The starting design is a 120-residue nanobody modelled against an ABM domain-containing protein.

Target sequence: MTVIVAGKVYVDPEKRDRYVEGHQVIVEKARAHPGCLDVVISADTLEPGRVNIFEYWESEEVLNAWRAISPRPTYSAEIRDGEVFKHRVSYSGPPFD

Starting binder sequence: QLQLVESGGGLVQPGGSLRLSCAASGFNFPLLAMAWVRQPHGKGLEYIATISALFGYGYYSDSVKGRFTISRDNAKNTLYLQMNSLKPEDTAMYYCARLKNYADDSIGYKGQGTQVTVSS

Predicted starting complex, target first:
Amino acid sequence: MTVIVAGKVYVDPEKRDRYVEGHQVIVEKARAHPGCLDVVISADTLEPGRVNIFEYWESEEVLNAWRAISPRPTYSAEIRDGEVFKHRVSYSGPPFD
Amino acid sequence: QLQLVESGGGLVQPGGSLRLSCAASGFNFPLLAMAWVRQPHGKGLEYIATISALFGYGYYSDSVKGRFTISRDNAKNTLYLQMNSLKPEDTAMYYCARLKNYADDSIGYKGQGTQVTVSS
Repeated sequence: MTVIVAGKVYVDPEKRDRYVEGHQVIVEKARAHPGCLDVVISADTLEPGRVNIFEYWESEEVLNAWRAISPRPTYSAEIRDGEVFKHRVSYSGPPFD
Repeated sequence: QLQLVESGGGLVQPGGSLRLSCAASGFNFPLLAMAWVRQPHGKGLEYIATISALFGYGYYSDSVKGRFTISRDNAKNTLYLQMNSLKPEDTAMYYCARLKNYADDSIGYKGQGTQVTVSS
């Protein structure tokens, strides 16, 4: 069963772009990890302090293995607010049926 | 007010296990990266395990990797350290710490500690 981890965090708007850049190492290594389907850590287009997070994994076991070896970001900032959930996916289909 | 209160230390035989707890209050615990650090008697601080805010990503020093597990319960504002396969070299005062920055080993606040002694 595939899993999605998705959500958002808020940091100081003046630090947000550097925060996103500092997570590039995590995205690179996560996408290279066996069983990673996709990972995105990106700046929000509307809210200056917001960072969007999307992770897509072949299984929860793969996600847990990644979490045990993930690197630290090269830059981080105080998280002022945030919400991230894990979703267990029972099926996936085309976006327009 | 900011508080970090460690518990669960004690005397244990080599090969044994202990679970440390850290009760956090006075700040928004789920949004902060946390760590366990230790200080053997007469020596400096050693960063042994860190856990990211919100995501639960763990990072471990080579000295404890594979034997120790950091975890957090954000609903209870509690940080944990499961210590397995304990060795005499693990004898130290263990501190719960709130990090200034997850990207490096910079402590913003440290508790009073709990003593772990591993000996026959």

Residues are numbered sequentially along each chain, not by an antibody scheme. Every structure and outcome here is a computed view of the interface, not a laboratory measurement.

The binder engages the target with all three complementarity-determining regions (CDRs). Its Leu31 (CDR1), Leu54 and Phe55 (CDR2) cover a largely nonpolar patch made of target Ile53, Ile79, Asp81, Gly82 and Val84. Binder Tyr57 hydrogen-bonds to target Glu55, and the backbone of binder Gly58 pairs with that of Arg67 in a target helix. Binder Tyr59, Tyr102 and Ala103 lie along the target loop carrying Arg72, Pro73 and Tyr75, where binder Asp105 forms a salt bridge with Arg72.

The L32K/G58Q variant is predicted to bind the target far better than the starting design. In CDR1, Leu32 has no stable partner, whereas Lys32 forms a salt bridge with target Glu78. Gln58 keeps the backbone hydrogen bond to target Arg67 and adds packing against Ala68. Binder Asn101 and Ala103 also gain contacts with target Ala77 and Ser76, respectively. Charge pairing and added packing could both contribute, and their effects cannot be separated. This candidate becomes the parent sequence, on which further mutations are made.

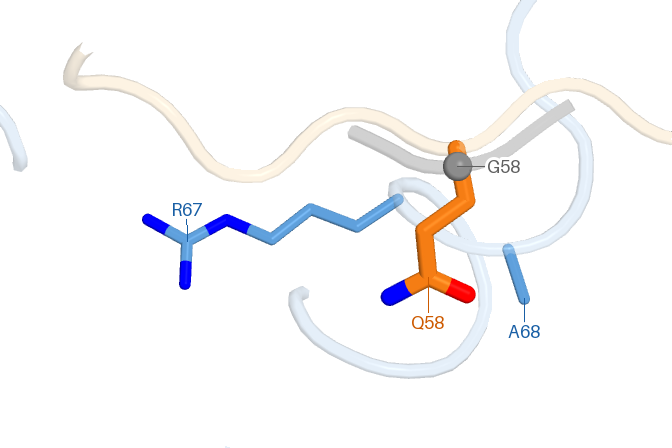
G58Q beside target Arg67 and Ala68, with the old side chain in gray, the new one in orange and target residues in blue. Here and below, any dashes link polar atoms that lie close in one sampled model; the text follows the consensus of the predictions, so the two can differ.

If the parent sequence is edited by Q58L, it is expected to bind less strongly. Leu58 only grazes target Arg67 and Ala68, and the backbone hydrogen bond is lost. Both glycine and glutamine support that bond, so the branched leucine may fit poorly against the helix. Gln58 is retained.

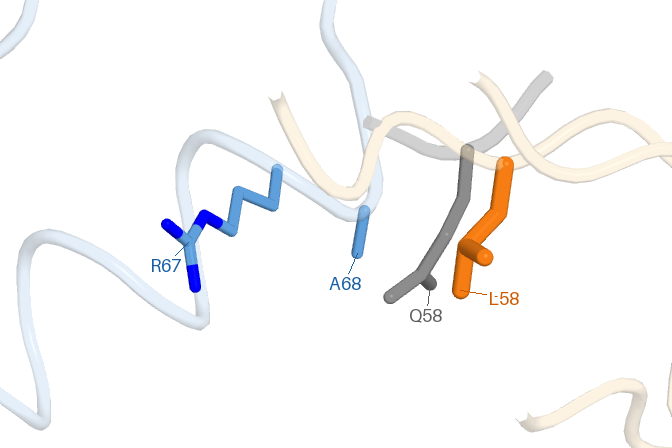
Q58L beside target Arg67 and Ala68.

N101D/A103S, in CDR3, is expected to weaken binding greatly. Asn101 rests on target Ser76 and Ala77, and Ala103 on Pro73, Tyr75 and Ser76. Asp101 merely brushes target Glu78, whose like charge may repel it, and Ser103 has no lasting contact. The binder shifts, bringing its Phe55 onto target His23 and Ile26 and breaking the bond from its Tyr57 to target Glu55. Neither mutation can be blamed alone, and neither is kept.

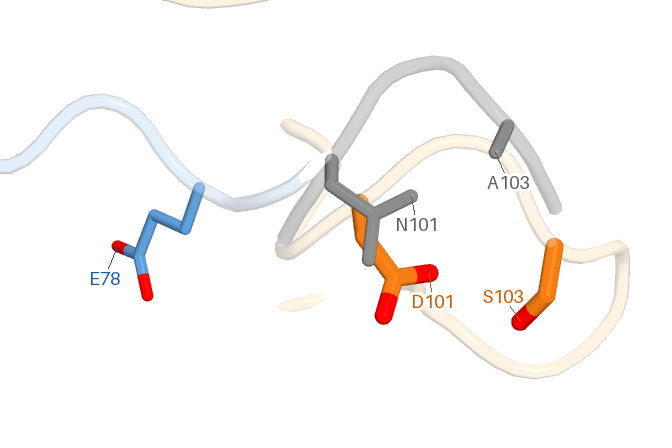
N101D/A103S near target Glu78, with the old binder laid onto the new pose.

Should the binder carry Y57E/Y59N, its predicted affinity falls sharply. In the parent sequence, Tyr57 bonds to target Glu55 and lies against Arg67, while Tyr59 lies against Arg72. The candidate cannot be placed reliably on the target. Removing two aromatic rings and bringing a negative charge near Glu55 are both plausible causes. Both tyrosines stay.

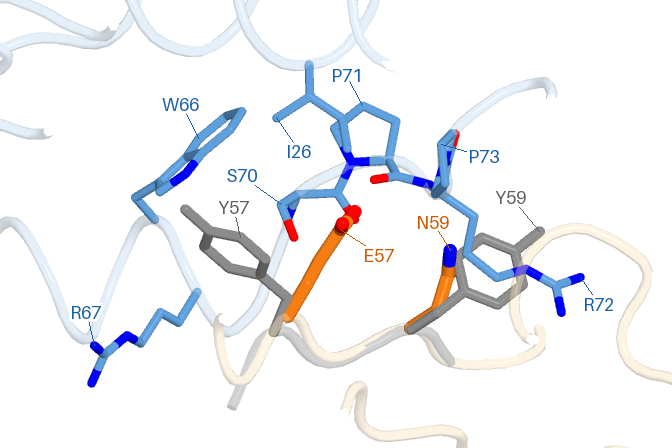
Y57E/Y59N laid onto the earlier design's pose, near target Ile26, Trp66, Arg67 and Ser70 through Pro73.

If N101G were made, modelled binding would probably be severely compromised. The side chain that meets target Ser76 and Ala77 disappears, and no dependable binding arrangement emerges. Glycine may also leave CDR3 too flexible to hold its shape. The parent sequence keeps Asn101.

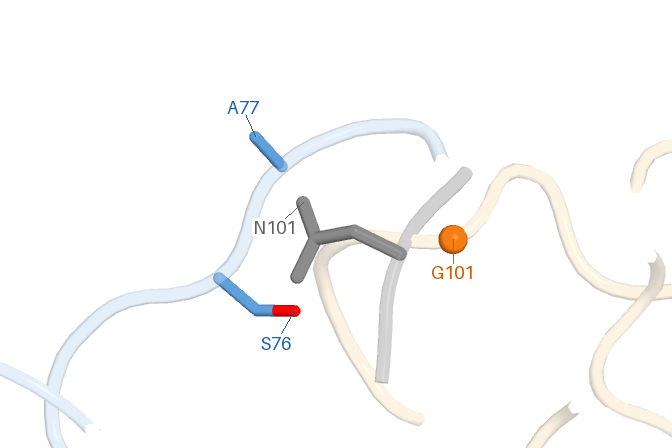
N101G beside target Ser76 and Ala77.

The G108D variant is predicted to bind the target better. This position, near the end of CDR3, has no persistent target contact as either glycine or aspartate. Elsewhere, binder Leu54 gains packing against target Val84. The local contacts do not explain the gain, although an indirect effect on loop shape is possible. G108D joins the parent sequence.

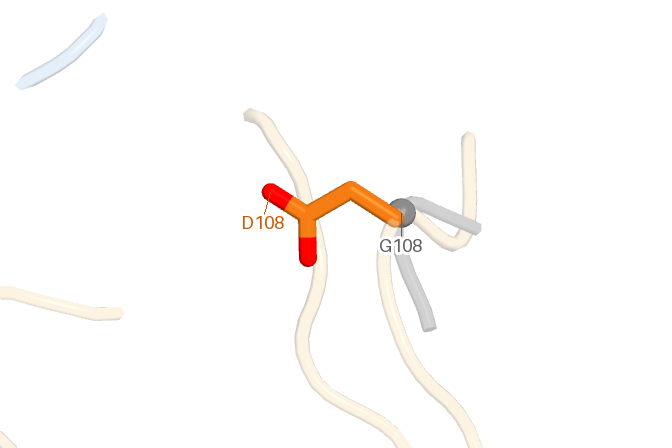
G108D, with no target residue close enough to be drawn.

With G56D in CDR2, the binder is expected to bind about as strongly as the parent sequence. Glycine and aspartate both only skim target Arg67, so the added charge finds no salt bridge. Binder Phe55 picks up target Val5 while binder Leu54 loses Val84, changes that may offset each other. The mutation is not carried forward.

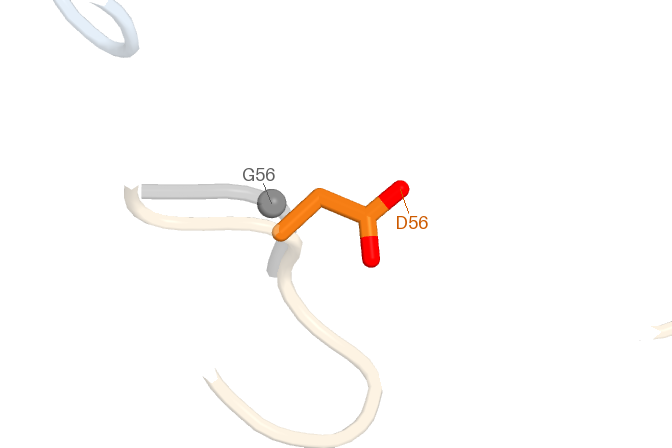
G56D, with no target residue within drawing range.

A103K is expected to weaken binding substantially. In the current parent sequence, Ala103 sits against target Tyr75 and Ser76. Lys103 keeps both, reaches Pro73 and Thr74, and adds a backbone hydrogen bond to Arg72. These added contacts do not account for the loss. A long, charged side chain may be costly to fit against this loop, particularly near the positive Arg72. Ala103 is retained.

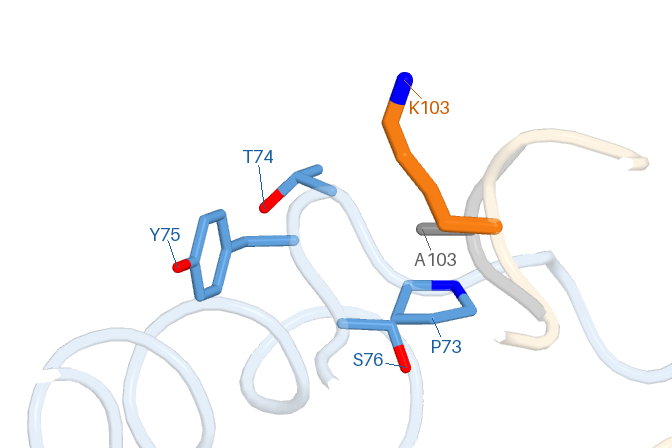
A103K beside target Pro73, Thr74, Tyr75 and Ser76.

Should the binder carry D104P, its computed affinity drops steeply. Asp104 makes only marginal contact with target Arg72, yet the proline candidate has no reliable placement. Proline restricts the backbone and lacks an amide hydrogen, so it may distort the CDR3 segment that presents Tyr102, Ala103 and Asp105. The mutation is dropped.

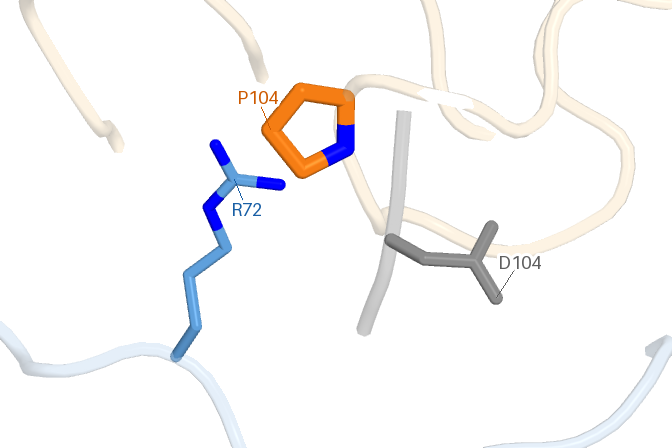
D104P laid onto the earlier design's pose, near target Arg72.

If P30R were made, predicted binding would probably be improved. Pro30, in CDR1, has no regular partner on the target. Arg30 forms a salt bridge with target Asp81 and a hydrogen bond to the backbone of Gly82. Its length and positively charged tip appear well suited to reaching this acidic strand. P30R is added to the parent sequence.

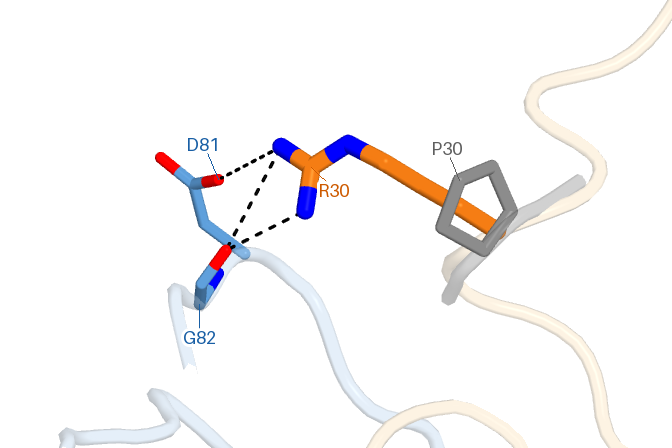
P30R beside target Asp81 and Gly82.

The F55Y/A103Q variant is predicted to bind the target far worse. Tyr55 preserves the phenylalanine's contacts with target Ile53 and Arg67, adds packing against Val9 and Tyr19, and hydrogen-bonds to Tyr19. Gln103 trades alanine's packing against target Pro73, Tyr75 and Ser76 for a hydrogen bond to the Ser76 backbone. Crowding at position 103 would agree with the A103K result, but a cost from burying the Tyr55 hydroxyl cannot be excluded. Neither mutation is kept.

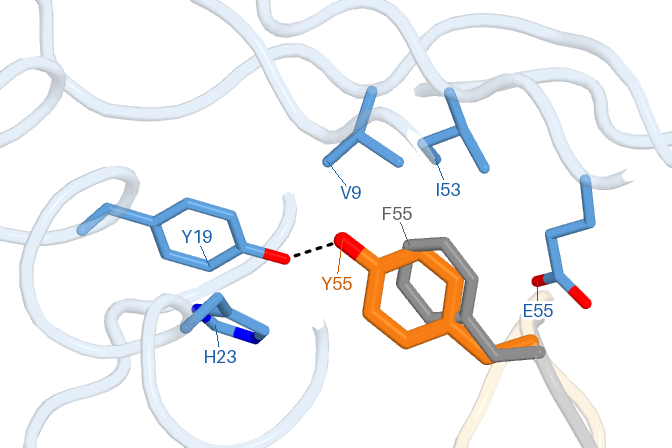
F55Y among target Val9, Tyr19, His23, Ile53 and Glu55.

If the parent sequence is edited by K32Y/A33H, it is expected to bind much less strongly. The salt bridge from Lys32 to target Glu78 gives way to a glancing tyrosine contact. His33, replacing an alanine with no stable contact, scarcely reaches target Ser76 and Ile79. Binder Asn101 also loses target Ser76 and Ala77, and binder Ala103 loses Pro73. The missing charge, the added bulk in CDR1 or both may be responsible. The parent sequence stands.

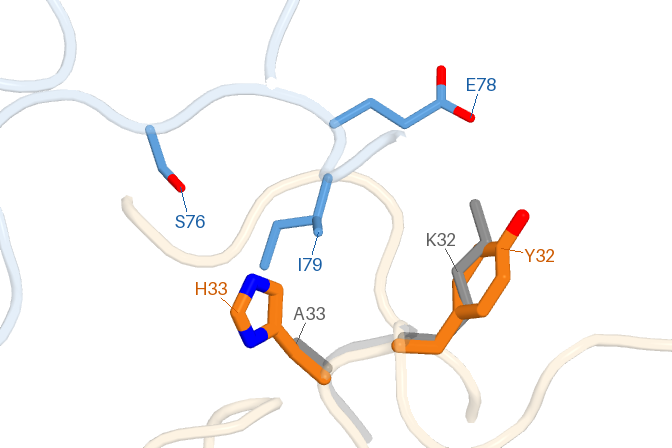
K32Y/A33H beside target Ser76, Glu78 and Ile79.

Y102H is expected to weaken binding. Tyr102 lies against both target Arg72 and Pro73, whereas His102 holds only Pro73. The smaller ring probably covers too little of this loop, and tyrosine is retained.

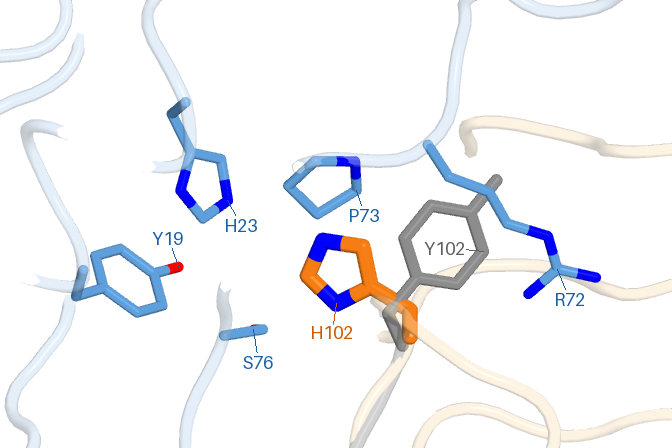
Y102H among target Tyr19, His23, Arg72, Pro73 and Ser76.

Should the binder carry K100N, its predicted affinity falls. Lys100, in CDR3, lies just within reach of target Glu78, while Asn100 makes no consistent contact. The lysine may supply electrostatic attraction even without a salt bridge, and it stays in place.

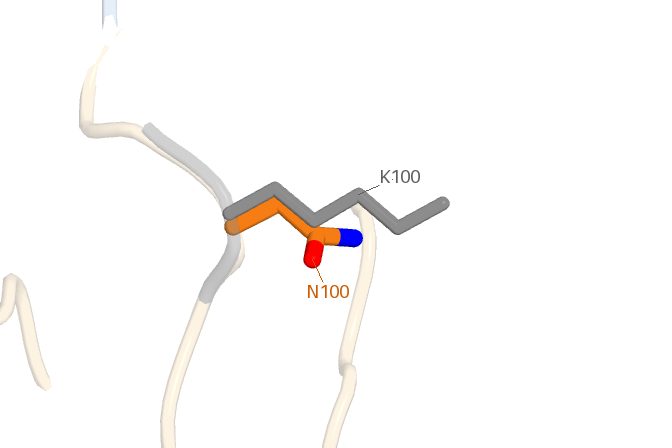
K100N, with no target residue near enough to be shown.

If Y102K were made, modelled binding would probably be greatly compromised. Lys102 keeps the tyrosine's contact with target Pro73, reaches His23, and replaces packing against Arg72 with a backbone hydrogen bond. Binder Thr50 also bonds to Arg72, and binder Phe55 gains target Val5 and Val84. These gains seem not to compensate for exchanging an aromatic ring for a positive charge beside an arginine. The candidate is set aside.

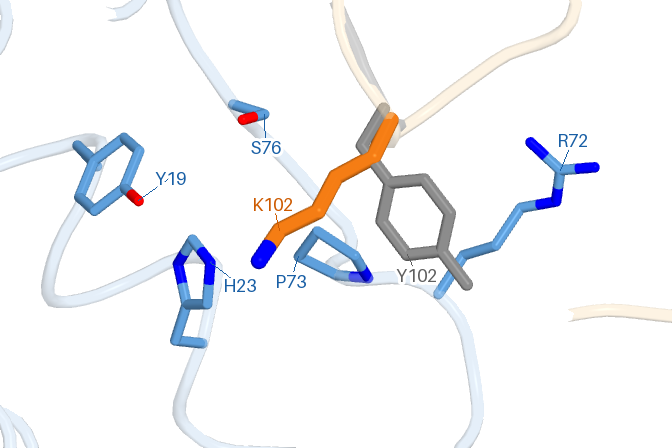
Y102K among target Tyr19, His23, Arg72, Pro73 and Ser76.

The Y102W variant is predicted to bind the target worse. Like tyrosine, Trp102 rests on target Arg72 and Pro73, but the neighbouring binder Asn101 loses target Ala77. The larger ring may nudge CDR3 out of position, suggesting that size matters as well as aromatic character. Tyr102 is kept.

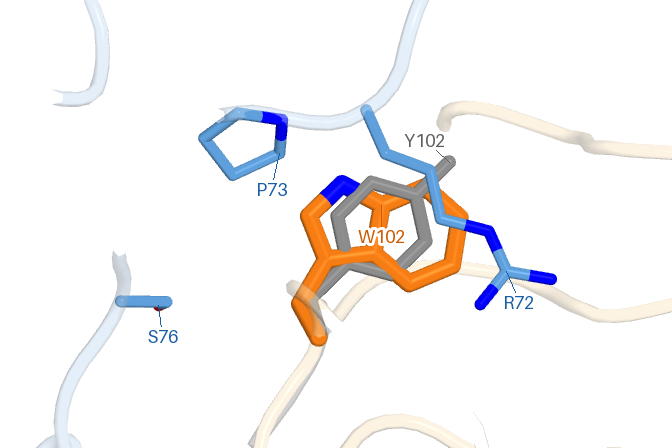
Y102W beside target Arg72, Pro73 and Ser76.

The best candidate in the series carries P30R/L32K/G58Q/G108D. It is predicted to bind far better than the starting design, and its interface is modelled with confidence.

Final binder sequence: QLQLVESGGGLVQPGGSLRLSCAASGFNFRLKAMAWVRQPHGKGLEYIATISALFGYQYYSDSVKGRFTISRDNAKNTLYLQMNSLKPEDTAMYYCARLKNYADDSIDYKGQGTQVTVSS

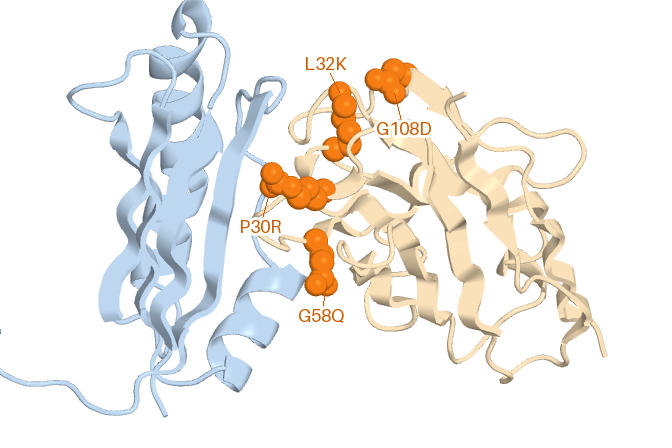
The whole final complex, with the target in pale blue, the binder in pale orange and side chains that differ from the start as orange spheres.

Against this target, the predictions favor positive binder side chains facing the acidic residues: Arg30 at Asp81, Lys32 at Glu78, and Lys100 nearby. In and around CDR2, they favor nonpolar Leu54 and Phe55 against target Val84 and Ile53, Tyr57 bonded to Glu55, Gln58 on the helix at Arg67 and Ala68, and Tyr59 on Arg72. Along the target loop from Arg72 to Ala77, they favor binder Asn101, a tyrosine at 102 and a small alanine at 103, with Asp105 supplying a salt bridge. Aspartate is preferred to glycine at 108, despite making no stable contact.

The predictions disfavor leucine at binder position 58, glycine at 101, proline at 104, lysine at 102 or 103, and histidine or tryptophan at 102. They also disfavor the paired mutations that remove Lys32, Ala103 or the tyrosines at 57 and 59. Extra contacts alone do not raise predicted affinity, which appears to depend on matching the target's charges while preserving the fit of CDR3.